Notebook: nanobody mutations against Pseudomonas profilin

Target, profilin from Pseudomonas, numbered sequentially: MSWQAYVDNNLVGTGFVSQGAILGLDGSTWASSPGLCIAPDQIKPVADGLAGILDLGELLKKGLTVNFKKYLVVSPPDSKIITGRGYGDGIVITKTKHSIIVGFHYDSMAPGKCASAVEKLADELIELGY
Starting nanobody (VHH), also numbered sequentially: QVQLVESGGGLVQAGGSLKVSCAASGRTFSDLNLAWFRQAPGKEREFVSGINWLGTTHYADSVKGRFTISRDNTKNTVSLQMDSLKPEDTAVYYCAANDKDKVHILKKEYLDYWGQGTQVTVSS

Co-folded model of the target and the binder:
Amino acid sequence: MSWQAYVDNNLVGTGFVSQGAILGLDGSTWASSPGLCIAPDQIKPVADGLAGILDLGELLKKGLTVNFKKYLVVSPPDSKIITGRGYGDGIVITKTKHSIIVGFHYDSMAPGKCASAVEKLADELIELGY
Amino acid sequence: QVQLVESGGGLVQAGGSLKVSCAASGRTFSDLNLAWFRQAPGKEREFVSGINWLGTTHYADSVKGRFTISRDNTKNTVSLQMDSLKPEDTAVYYCAANDKDKVHILKKEYLDYWGQGTQVTVSS
């Protein structure tokens, strides 16, 4: 199974994720849904915040820009999963030992189900040594 | 395509050490996941150890603590240092690879490129 198959099947294929991506901790894209453009400088600070290298509270106040859209962080500062609200959609981000997993969802989708799909994939990758 | 050539096999006494190496050519080596498999007579080819493009290592339970995999991206080689060898380690050892866009290296079916193998024989 390729990285792209994980995005297509285990994120988007759940029906609770509109677009998804898996990235390295350096911010490089391993796989993504078509049309996403997630730059390393957009996503590395989020991963660093999740790892405790950066103060996640500062990220919450500033919000984040991913794929040329701004998201207001709505998750608690001690959460292992970052959730954000944008205009017409939401974002969910978590990290594993070696990767960052990103899921987007429309406002009409259940944010909790998107987060569960992202978390389930993260657990699978952790078990594989990622 | 990728060409893989193993070397370093031979006869060694039980409790001894041996290092096998695999040279890769034909593609950017740093973009490969690498693995060692082995096949004893009458047995299926089985996973021994792997190292992905990130440098993350994996070991079969039967070799953990005795074998060490490493890669040298400047020499385009992957090596398996085998210590505390047992007669049960006697097998043909195969170098195998797939591209970094693949996730799995722990089963022979996931590997796209294979070397010819090198014989390792451990005598009592």
């Amino acid at each position: 199974m390729s990285w792209q198959a994980y995005v297509d099947n285990n994120l988007v294929g759940t029906g609770f994720v509109s677009q998804g991506a898996i990235l390295g901790l350096d911010g490089s894209t391993w796989a993504s849904s078509p049309g996403l453009c997630i730059a390393p400088d957009q996503i590395k600070p989020v991963a660093d915040g999740l790892a405790g290298i950066l103060d996640l509270g500062e990220l919450l106040k500033k919000g984040l820009t991913v794929n040329f859209k701004k998201y207001l962080v709505v998750s608690p500062p001690d959460s292992k999963i970052i959730t954000g609200r944008g205009y017409g959609d939401g974002i969910v981000i978590t990290k594993t030992k070696h990767s960052i997993i990103v899921g987007f969802h429309y406002d009409s989708m259940a944010p909790g189900k998107c987060a569960s799909a992202v978390e389930k994939l993260a657990d699978e990758l952790i078990e594989l040594g990622y | 395509q990728v060409q893989l050539v193993e070397s370093g096999g031979g006869l060694v006494q039980a409790g001894g050490s041996l290092k096998v190496s695999c040279a890769a050519s034909g593609r950017t080596f740093s973009d490969l996941n690498l693995a060692w498999f082995r096949q004893a007579p009458g047995k299926e080819r089985e996973f021994v150890s792997g190292i992905n493009w990130l440098g993350t290592t994996h070991y079969a339970d039967s070799v953990k603590g005795r074998f060490t995999i490493s890669r040298d991206n400047t020499k385009n080689t992957v090596s398996l240092q085998m210590d505390s060898l047992k007669p049960e380690d006697t097998a043909v050892y195969y170098c195998a690879a797939n591209d970094k866009d693949k996730v799995h290296i722990l089963k022979k079916e996931y590997l796209d490129y294979w070397g010819q193998g090198t014989q390792v024989t451990v005598s009592s």

The structures and all the effects on binding described here are computed, the latter from a structure prediction model's scoring of the interface; none was measured.

Trial 1. The mutations were Asn52Trp + Lys100Leu, made in the starting nanobody, which was the first baseline. Asn52, in CDR2, hydrogen-bonded to the target's Tyr130. Lys100, in CDR3, reached the target's Trp3 with a hydrogen bond from its own backbone, not from its side chain. Computed binding went down by a large margin, and the baseline was kept. The model gave no trustworthy placement for the variant, so there were no new contacts to read. A likely factor is size: Trp is far bulkier than Asn, and mostly nonpolar where a small polar group had been bonding to Tyr130. The share owed to Lys100Leu is unknown.

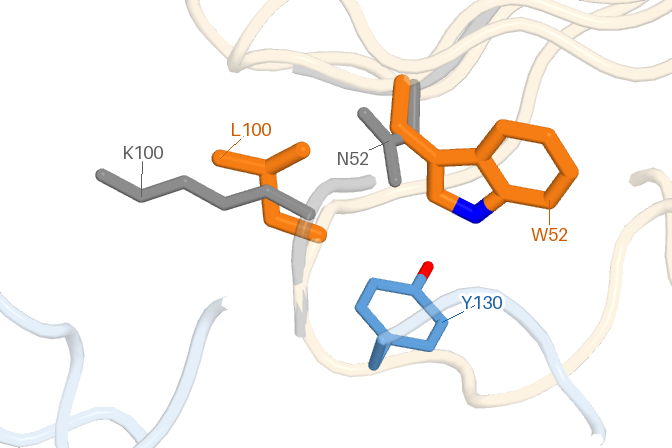
Close-up of Asn52Trp and Lys100Leu laid onto the earlier design's pose, with the old side chains in gray, the new ones in orange and the target's Tyr130 in blue. The close-ups each come from a single predicted structure, whose polar contacts are dashed; a bond that most other predictions lack is treated as absent in the text.

Trial 2. The mutations were Leu54Thr + Lys102Asn. Leu54, in CDR2, lay against Trp30, His98 and Tyr130 of the target. Lys102, in CDR3, made only marginal contact with Met1, Ser2 and Trp3. The result was a predicted loss, and the baseline stayed in place. Thr54 kept Trp30 but no longer met His98 or Tyr130, while the nanobody's Thr56 picked up contact with His98. Asn102 still grazed Met1 and Trp3 but not Ser2. Thr is smaller and more polar than Leu, which probably explains the thinner nonpolar contact at position 54. Whether that, or the lost lysine, drove the result cannot be separated here.

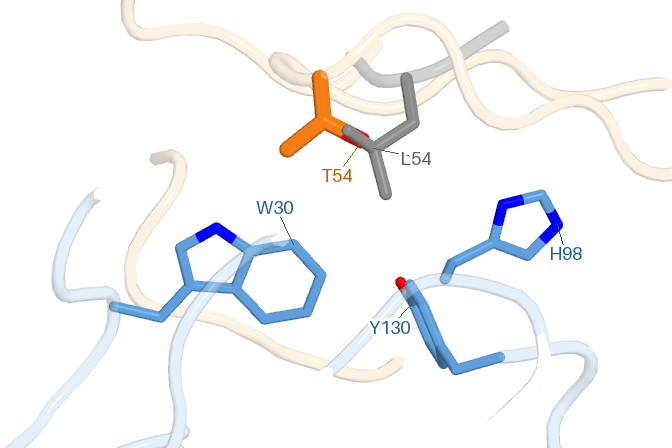
Close-up of Leu54Thr with the target's Trp30, His98 and Tyr130.

Trial 3. The mutations were Asp101Lys + Val103Asn, both in CDR3. Asp101 paired with the target's Trp3, backbone to backbone. Val103 did more: its backbone bonded to the backbone of Met1 and also to Tyr130, and its side chain rested on Ser2, Trp3, Tyr6 and Tyr130. Predicted binding was much weaker, and the baseline did not change. No reliable pose came back, so the fate of these contacts is unknown. One plausible reason is polarity, since Asn puts an amide where a nonpolar side chain had sat among aromatic residues. Asp101Lys, which reverses a charge, may have contributed as well.

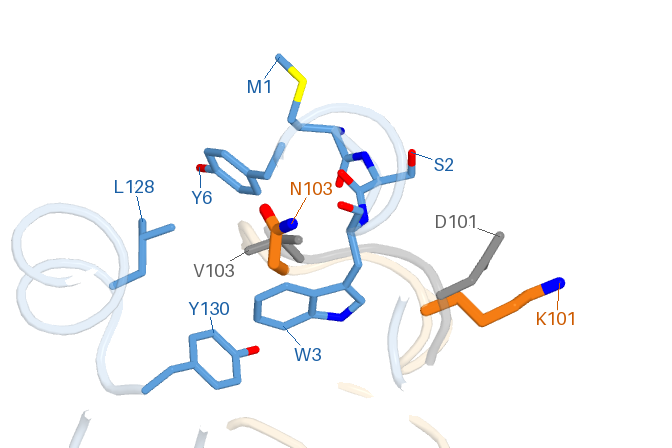
Close-up of Val103Asn and Asp101Lys with the target's Met1, Ser2, Trp3, Tyr6, Leu128 and Tyr130.

Trial 4. The mutations were Thr56Asp + Val103Phe. Thr56, in CDR2, hydrogen-bonded to the target's His98; Val103 held the contacts described in trial 3. Computed binding fell a long way, so the baseline was retained. Again the model did not settle on a believable arrangement. Phe is nonpolar like Val but much larger, and may not fit the space Val103 occupied. Asp56 also introduced a negative charge, and the pair does not show which change mattered more.

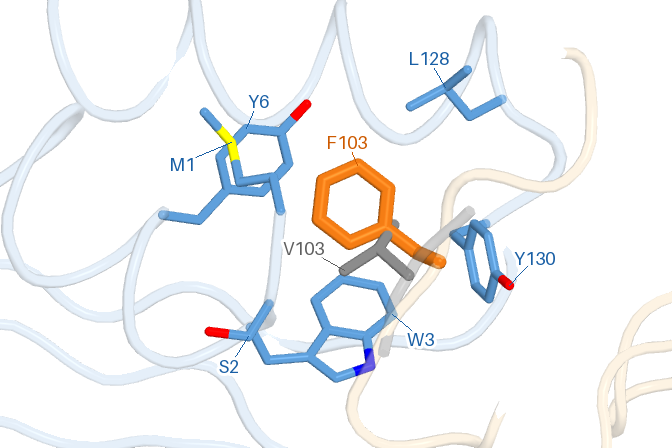
Close-up of Val103Phe with the target's Met1, Ser2, Trp3, Tyr6, Leu128 and Tyr130.

Trial 5. The mutations were Val103Pro + His104Tyr, neighbors in CDR3. Val103 was as before. His104 touched Met1 and Leu128 of the target and hydrogen-bonded to Tyr6. This time there was a predicted gain, and the double mutant became the baseline. Pro103 still lay on Ser2, Trp3, Tyr6 and Tyr130, though both backbone hydrogen bonds of Val103 were gone. Tyr104 touched Leu128 only, and Asn52 lost its bond to Tyr130. Fewer contacts were therefore listed in a design that ranked higher. Pro is compact and nonpolar, which suits the aromatic surroundings, but the contacts alone do not account for the gain, and the two mutations share it.

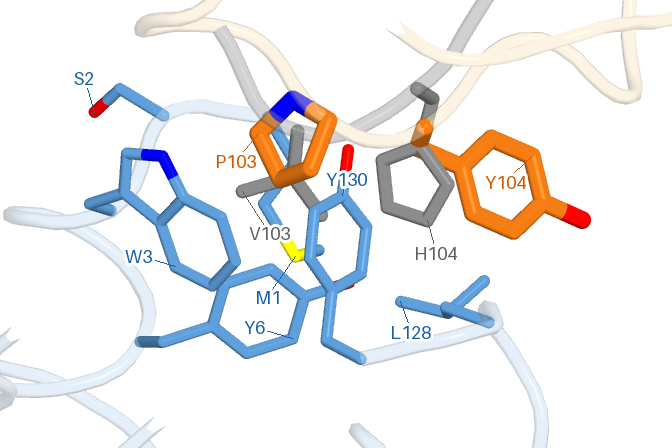
Close-up of Val103Pro and His104Tyr with the target's Met1, Ser2, Trp3, Tyr6, Leu128 and Tyr130.

Trial 6. The mutations were Asn33Glu + Pro103Tyr. Asn33, in CDR1, just reached the target's Tyr130. Pro103 sat against Ser2, Trp3, Tyr6 and Tyr130. Predicted binding became far weaker, and the trial 5 design remained the baseline. The model offered no dependable pose for either new residue. Tyr is much larger than Pro, so crowding at position 103 is a reasonable suspicion. Glu33 brought in a negative charge at the same time, and its part cannot be told apart.

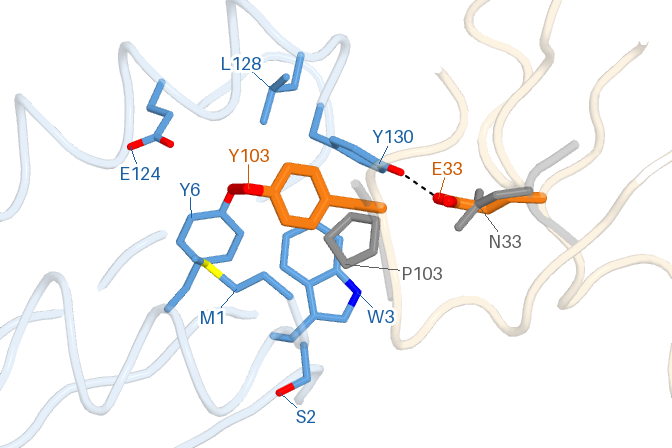
Close-up of Pro103Tyr and Asn33Glu with the target's Met1, Ser2, Trp3, Tyr6, Glu124, Leu128 and Tyr130.

Trial 7. The mutations were Trp53Leu + Thr56Ser, both in CDR2. Trp53 lay on the target's Trp30 and Tyr130. Thr56 touched Gly129, and its side chain hydrogen-bonded to that residue's backbone. Computed binding went up, and the pair was carried into the baseline. Leu53 kept only a light touch on Tyr130, and Ser56 still rested on Gly129 but without the hydrogen bond. Both new side chains are smaller than the old ones. The contacts shrank while the ranking improved, so they do not explain the result, and neither mutation can be credited alone.

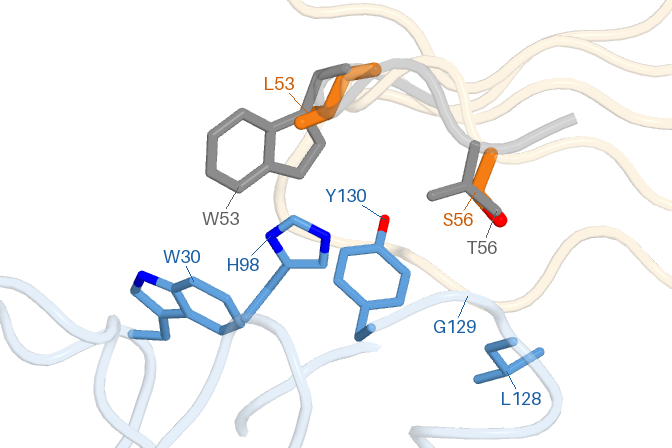
Close-up of Thr56Ser and Trp53Leu with the target's Trp30, His98, Leu128, Gly129 and Tyr130.

Trial 8. The single mutation was Tyr110Phe, late in CDR3, where Tyr110 lay against the target's Met1. There was a predicted gain, and Phe110 joined the baseline. The new side chain held the same contact with Met1. The only chemical difference is the lost hydroxyl, so the likely reason is that a fully nonpolar ring is better matched to the nonpolar methionine. With nothing else altered, the effect belongs to this mutation.

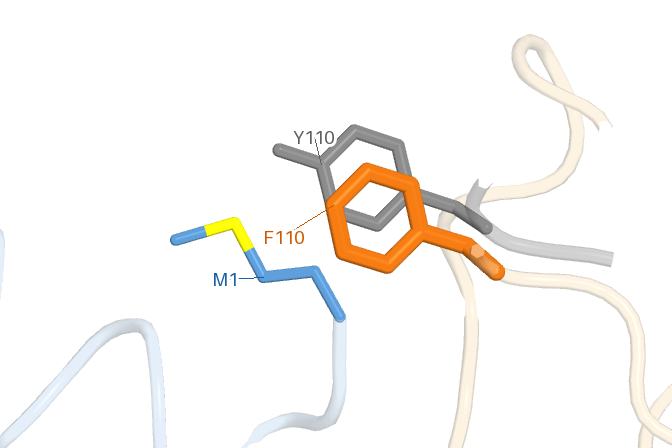
Close-up of Tyr110Phe with the target's Met1.

Trial 9. The mutations were Leu54Asn + Lys102Asn. In the current baseline Leu54 lay on the target's His98 and Tyr130, and Lys102 on Ser2. Predicted binding was far weaker, and the baseline held. No usable pose emerged. Asn is polar where Leu had offered a nonpolar surface to His98 and Tyr130, which may be part of the cause. Lys102Asn was present here as in trial 2, so position 54 still lacked a clean test.

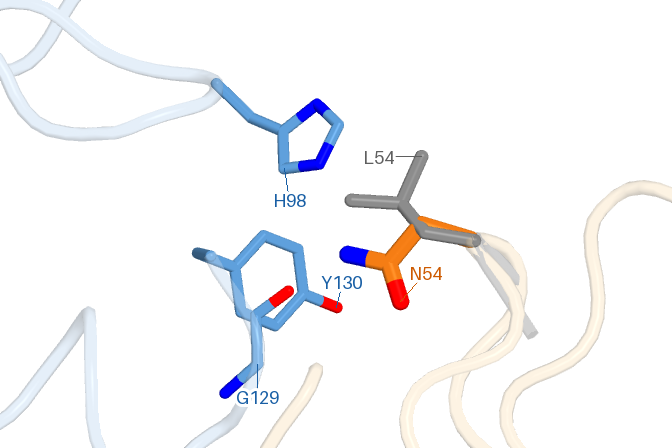
Close-up of Leu54Asn, laid onto the earlier design's pose, with the target's His98, Gly129 and Tyr130.

Trial 10. The mutations were Asp101Tyr + Leu106Pro, both in CDR3. Asp101 kept its backbone pairing with the target's Trp3, and Leu106 made slight contact with Leu128. A large predicted loss followed, leaving the baseline as it was. The pose could not be trusted, so no replacement contacts can be described. Tyr is bulkier than Asp and lacks its charge, while Pro restricts the backbone. Either could have disturbed the loop, and the trial does not say which.

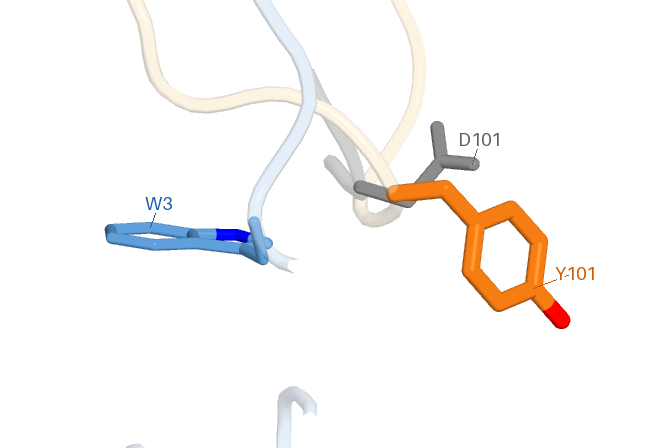
Close-up of Asp101Tyr with the target's Trp3.

Trial 11. The mutations were Ser56Pro + Lys102Asn. Ser56, in CDR2, rested on the target's Gly129, and Lys102, in CDR3, on Ser2. Computed binding dropped sharply, and the baseline was not replaced. Yet Pro56 still met Gly129 and Asn102 still met Ser2. These contacts do not explain the fall. Pro removes the hydroxyl of Ser, and Asn removes the positive charge of Lys, but the weight of each is unknown.

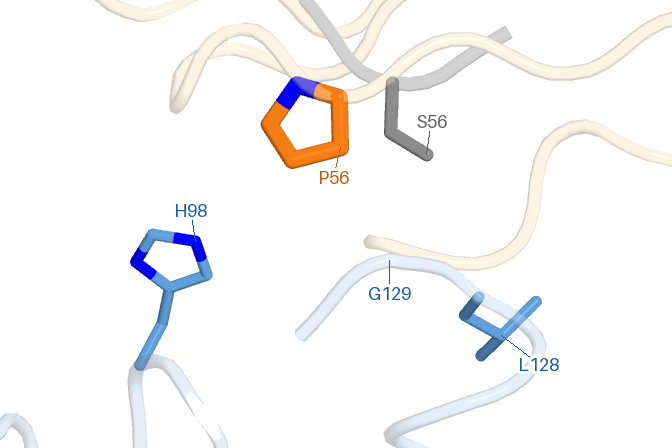
Close-up of Ser56Pro with the target's His98, Leu128 and Gly129.

Trial 12. The mutations were Pro103Ser + Phe110Tyr. Pro103 lay on the target's Ser2, Trp3, Tyr6 and Tyr130, and Phe110 on Met1. Predicted binding was weaker, and the baseline stood. The nanobody was also placed differently on the target: Ser103 skimmed Thr83, Gly112 and Ala115, and Tyr110 lay on Pro76. Ser is small like Pro but polar, which may have weakened the hold on the original aromatic site. Phe110Tyr, the reverse of trial 8, probably added to the loss.

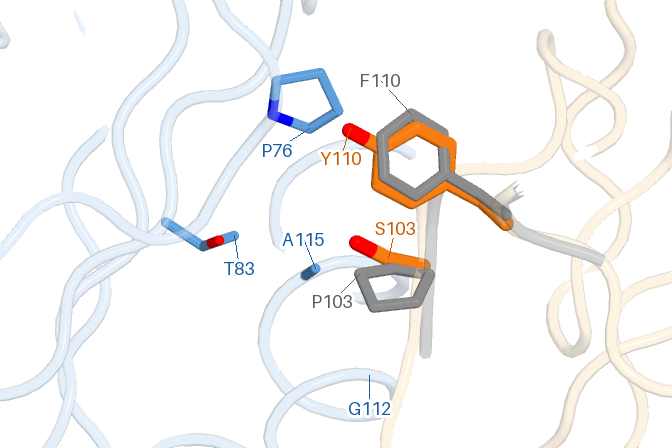
Close-up of Pro103Ser and Phe110Tyr, the old binder laid onto the new pose, with the target's Pro76, Thr83, Gly112 and Ala115.

Trial 13. The mutations were Tyr104Lys + Phe110Tyr. Tyr104 lay on the target's Met1 and Leu128, and Phe110 on Met1. The outcome was a large predicted loss, with no change of baseline. Lys104 formed a salt bridge with the target's Glu124 and kept Leu128, but lost Met1, and Tyr110 had no steady contact. In CDR2, Asn52 exchanged a side-chain hydrogen bond to the backbone of Leu128 for one to that of Gly129, Ser56 gained a bond to the backbone of Gly129, and Leu53 settled on Tyr130. The new polar contacts evidently did not compensate in the model; the missing nonpolar contact with Met1 is a likely reason.

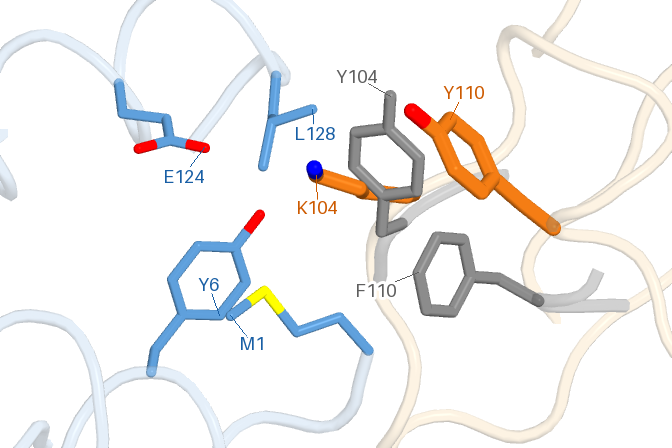
Close-up of Tyr104Lys and Phe110Tyr with the target's Met1, Tyr6, Glu124 and Leu128.

Trial 14. The single mutation was Phe110Leu, at the CDR3 position that rested on the target's Met1. Computed binding went down, and Phe110 was kept in the baseline. Leu110 made only faint contact with Met1. Leu is nonpolar too, but smaller and without a ring, so the lost aromatic surface probably matters. Nothing else was changed to blur the comparison.

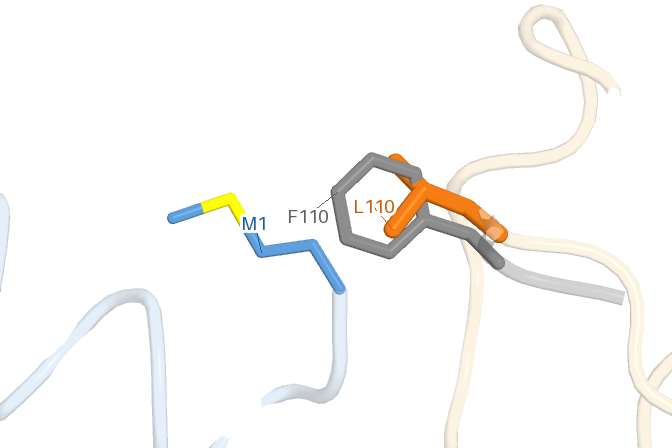
Close-up of Phe110Leu with the target's Met1.

Trial 15. The mutations were Leu34Phe + Tyr104His. Leu34, in CDR1, had no steady contact with the target. Tyr104, in CDR3, lay on Met1 and Leu128, and its replacement restored the residue of the starting design. Predicted binding was stronger, and the double mutant became the baseline. Phe34 likewise made no steady contact, and His104 kept Leu128 but not Met1. Any effect of Phe34 would have to be indirect, perhaps through packing inside the nanobody. The contacts do not explain the gain, and it cannot be divided between the two.

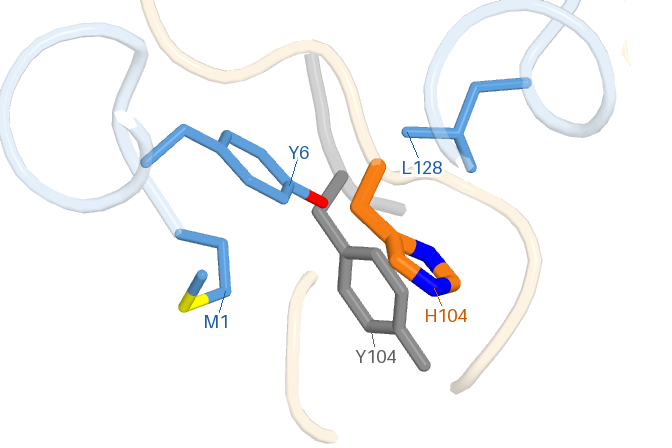
Close-up of Tyr104His with the target's Met1, Tyr6 and Leu128.

The trial 15 design was the best overall, with predicted binding far stronger than the start. It differs from the start by Leu34Phe + Trp53Leu + Thr56Ser + Val103Pro + Tyr110Phe: QVQLVESGGGLVQAGGSLKVSCAASGRTFSDLNFAWFRQAPGKEREFVSGINLLGSTHYADSVKGRFTISRDNTKNTVSLQMDSLKPEDTAVYYCAANDKDKPHILKKEFLDYWGQGTQVTVSS

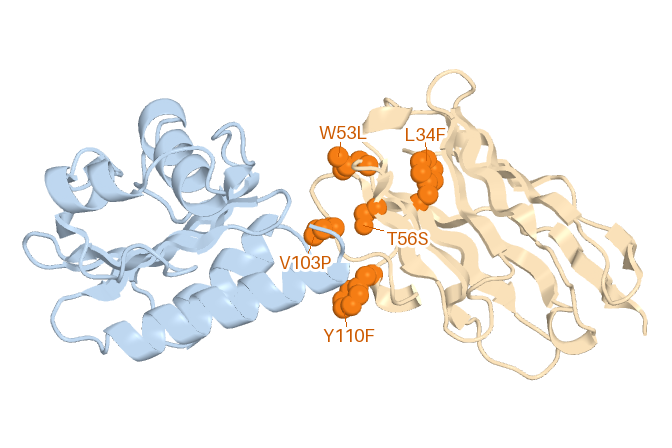
The whole final complex, with the target in pale blue, the nanobody in pale orange and the side chains that differ from the start as orange spheres.

What this target wants from a binder, as far as the predictions go, is a compact, largely nonpolar CDR3 against its first residues and a small, partly polar CDR2 against its C-terminal end. At position 103, facing Ser2, Trp3, Tyr6 and Tyr130, they favor Pro; Asn, Ser, Phe and Tyr all appeared in losing pairs, so polar or bulky side chains look risky there. At 110, against Met1, the evidence is cleanest: Phe was favored over both Tyr and Leu in single mutations.

In CDR2, Leu54 meets His98 and Tyr130, and the polar replacements Thr and Asn both lost, though always alongside Lys102Asn. That mutation was in three losing pairs, so keeping Lys102 is prudent but unproven. Position 56, beside Gly129, seems to want a small side chain such as Ser; Asp and Pro fared badly in pairs. Asn52, which finally bonds to the backbone of Gly129, is best left small and polar.

Lys100 and Asp101 hold Trp3 through their backbones, and every replacement tried there came with a large loss, always in company. At 104, His and Tyr each took part in gains, whereas Lys lost despite its salt bridge. A new charge contact is therefore a poor trade, in these predictions, for disturbing the nonpolar contacts around Met1.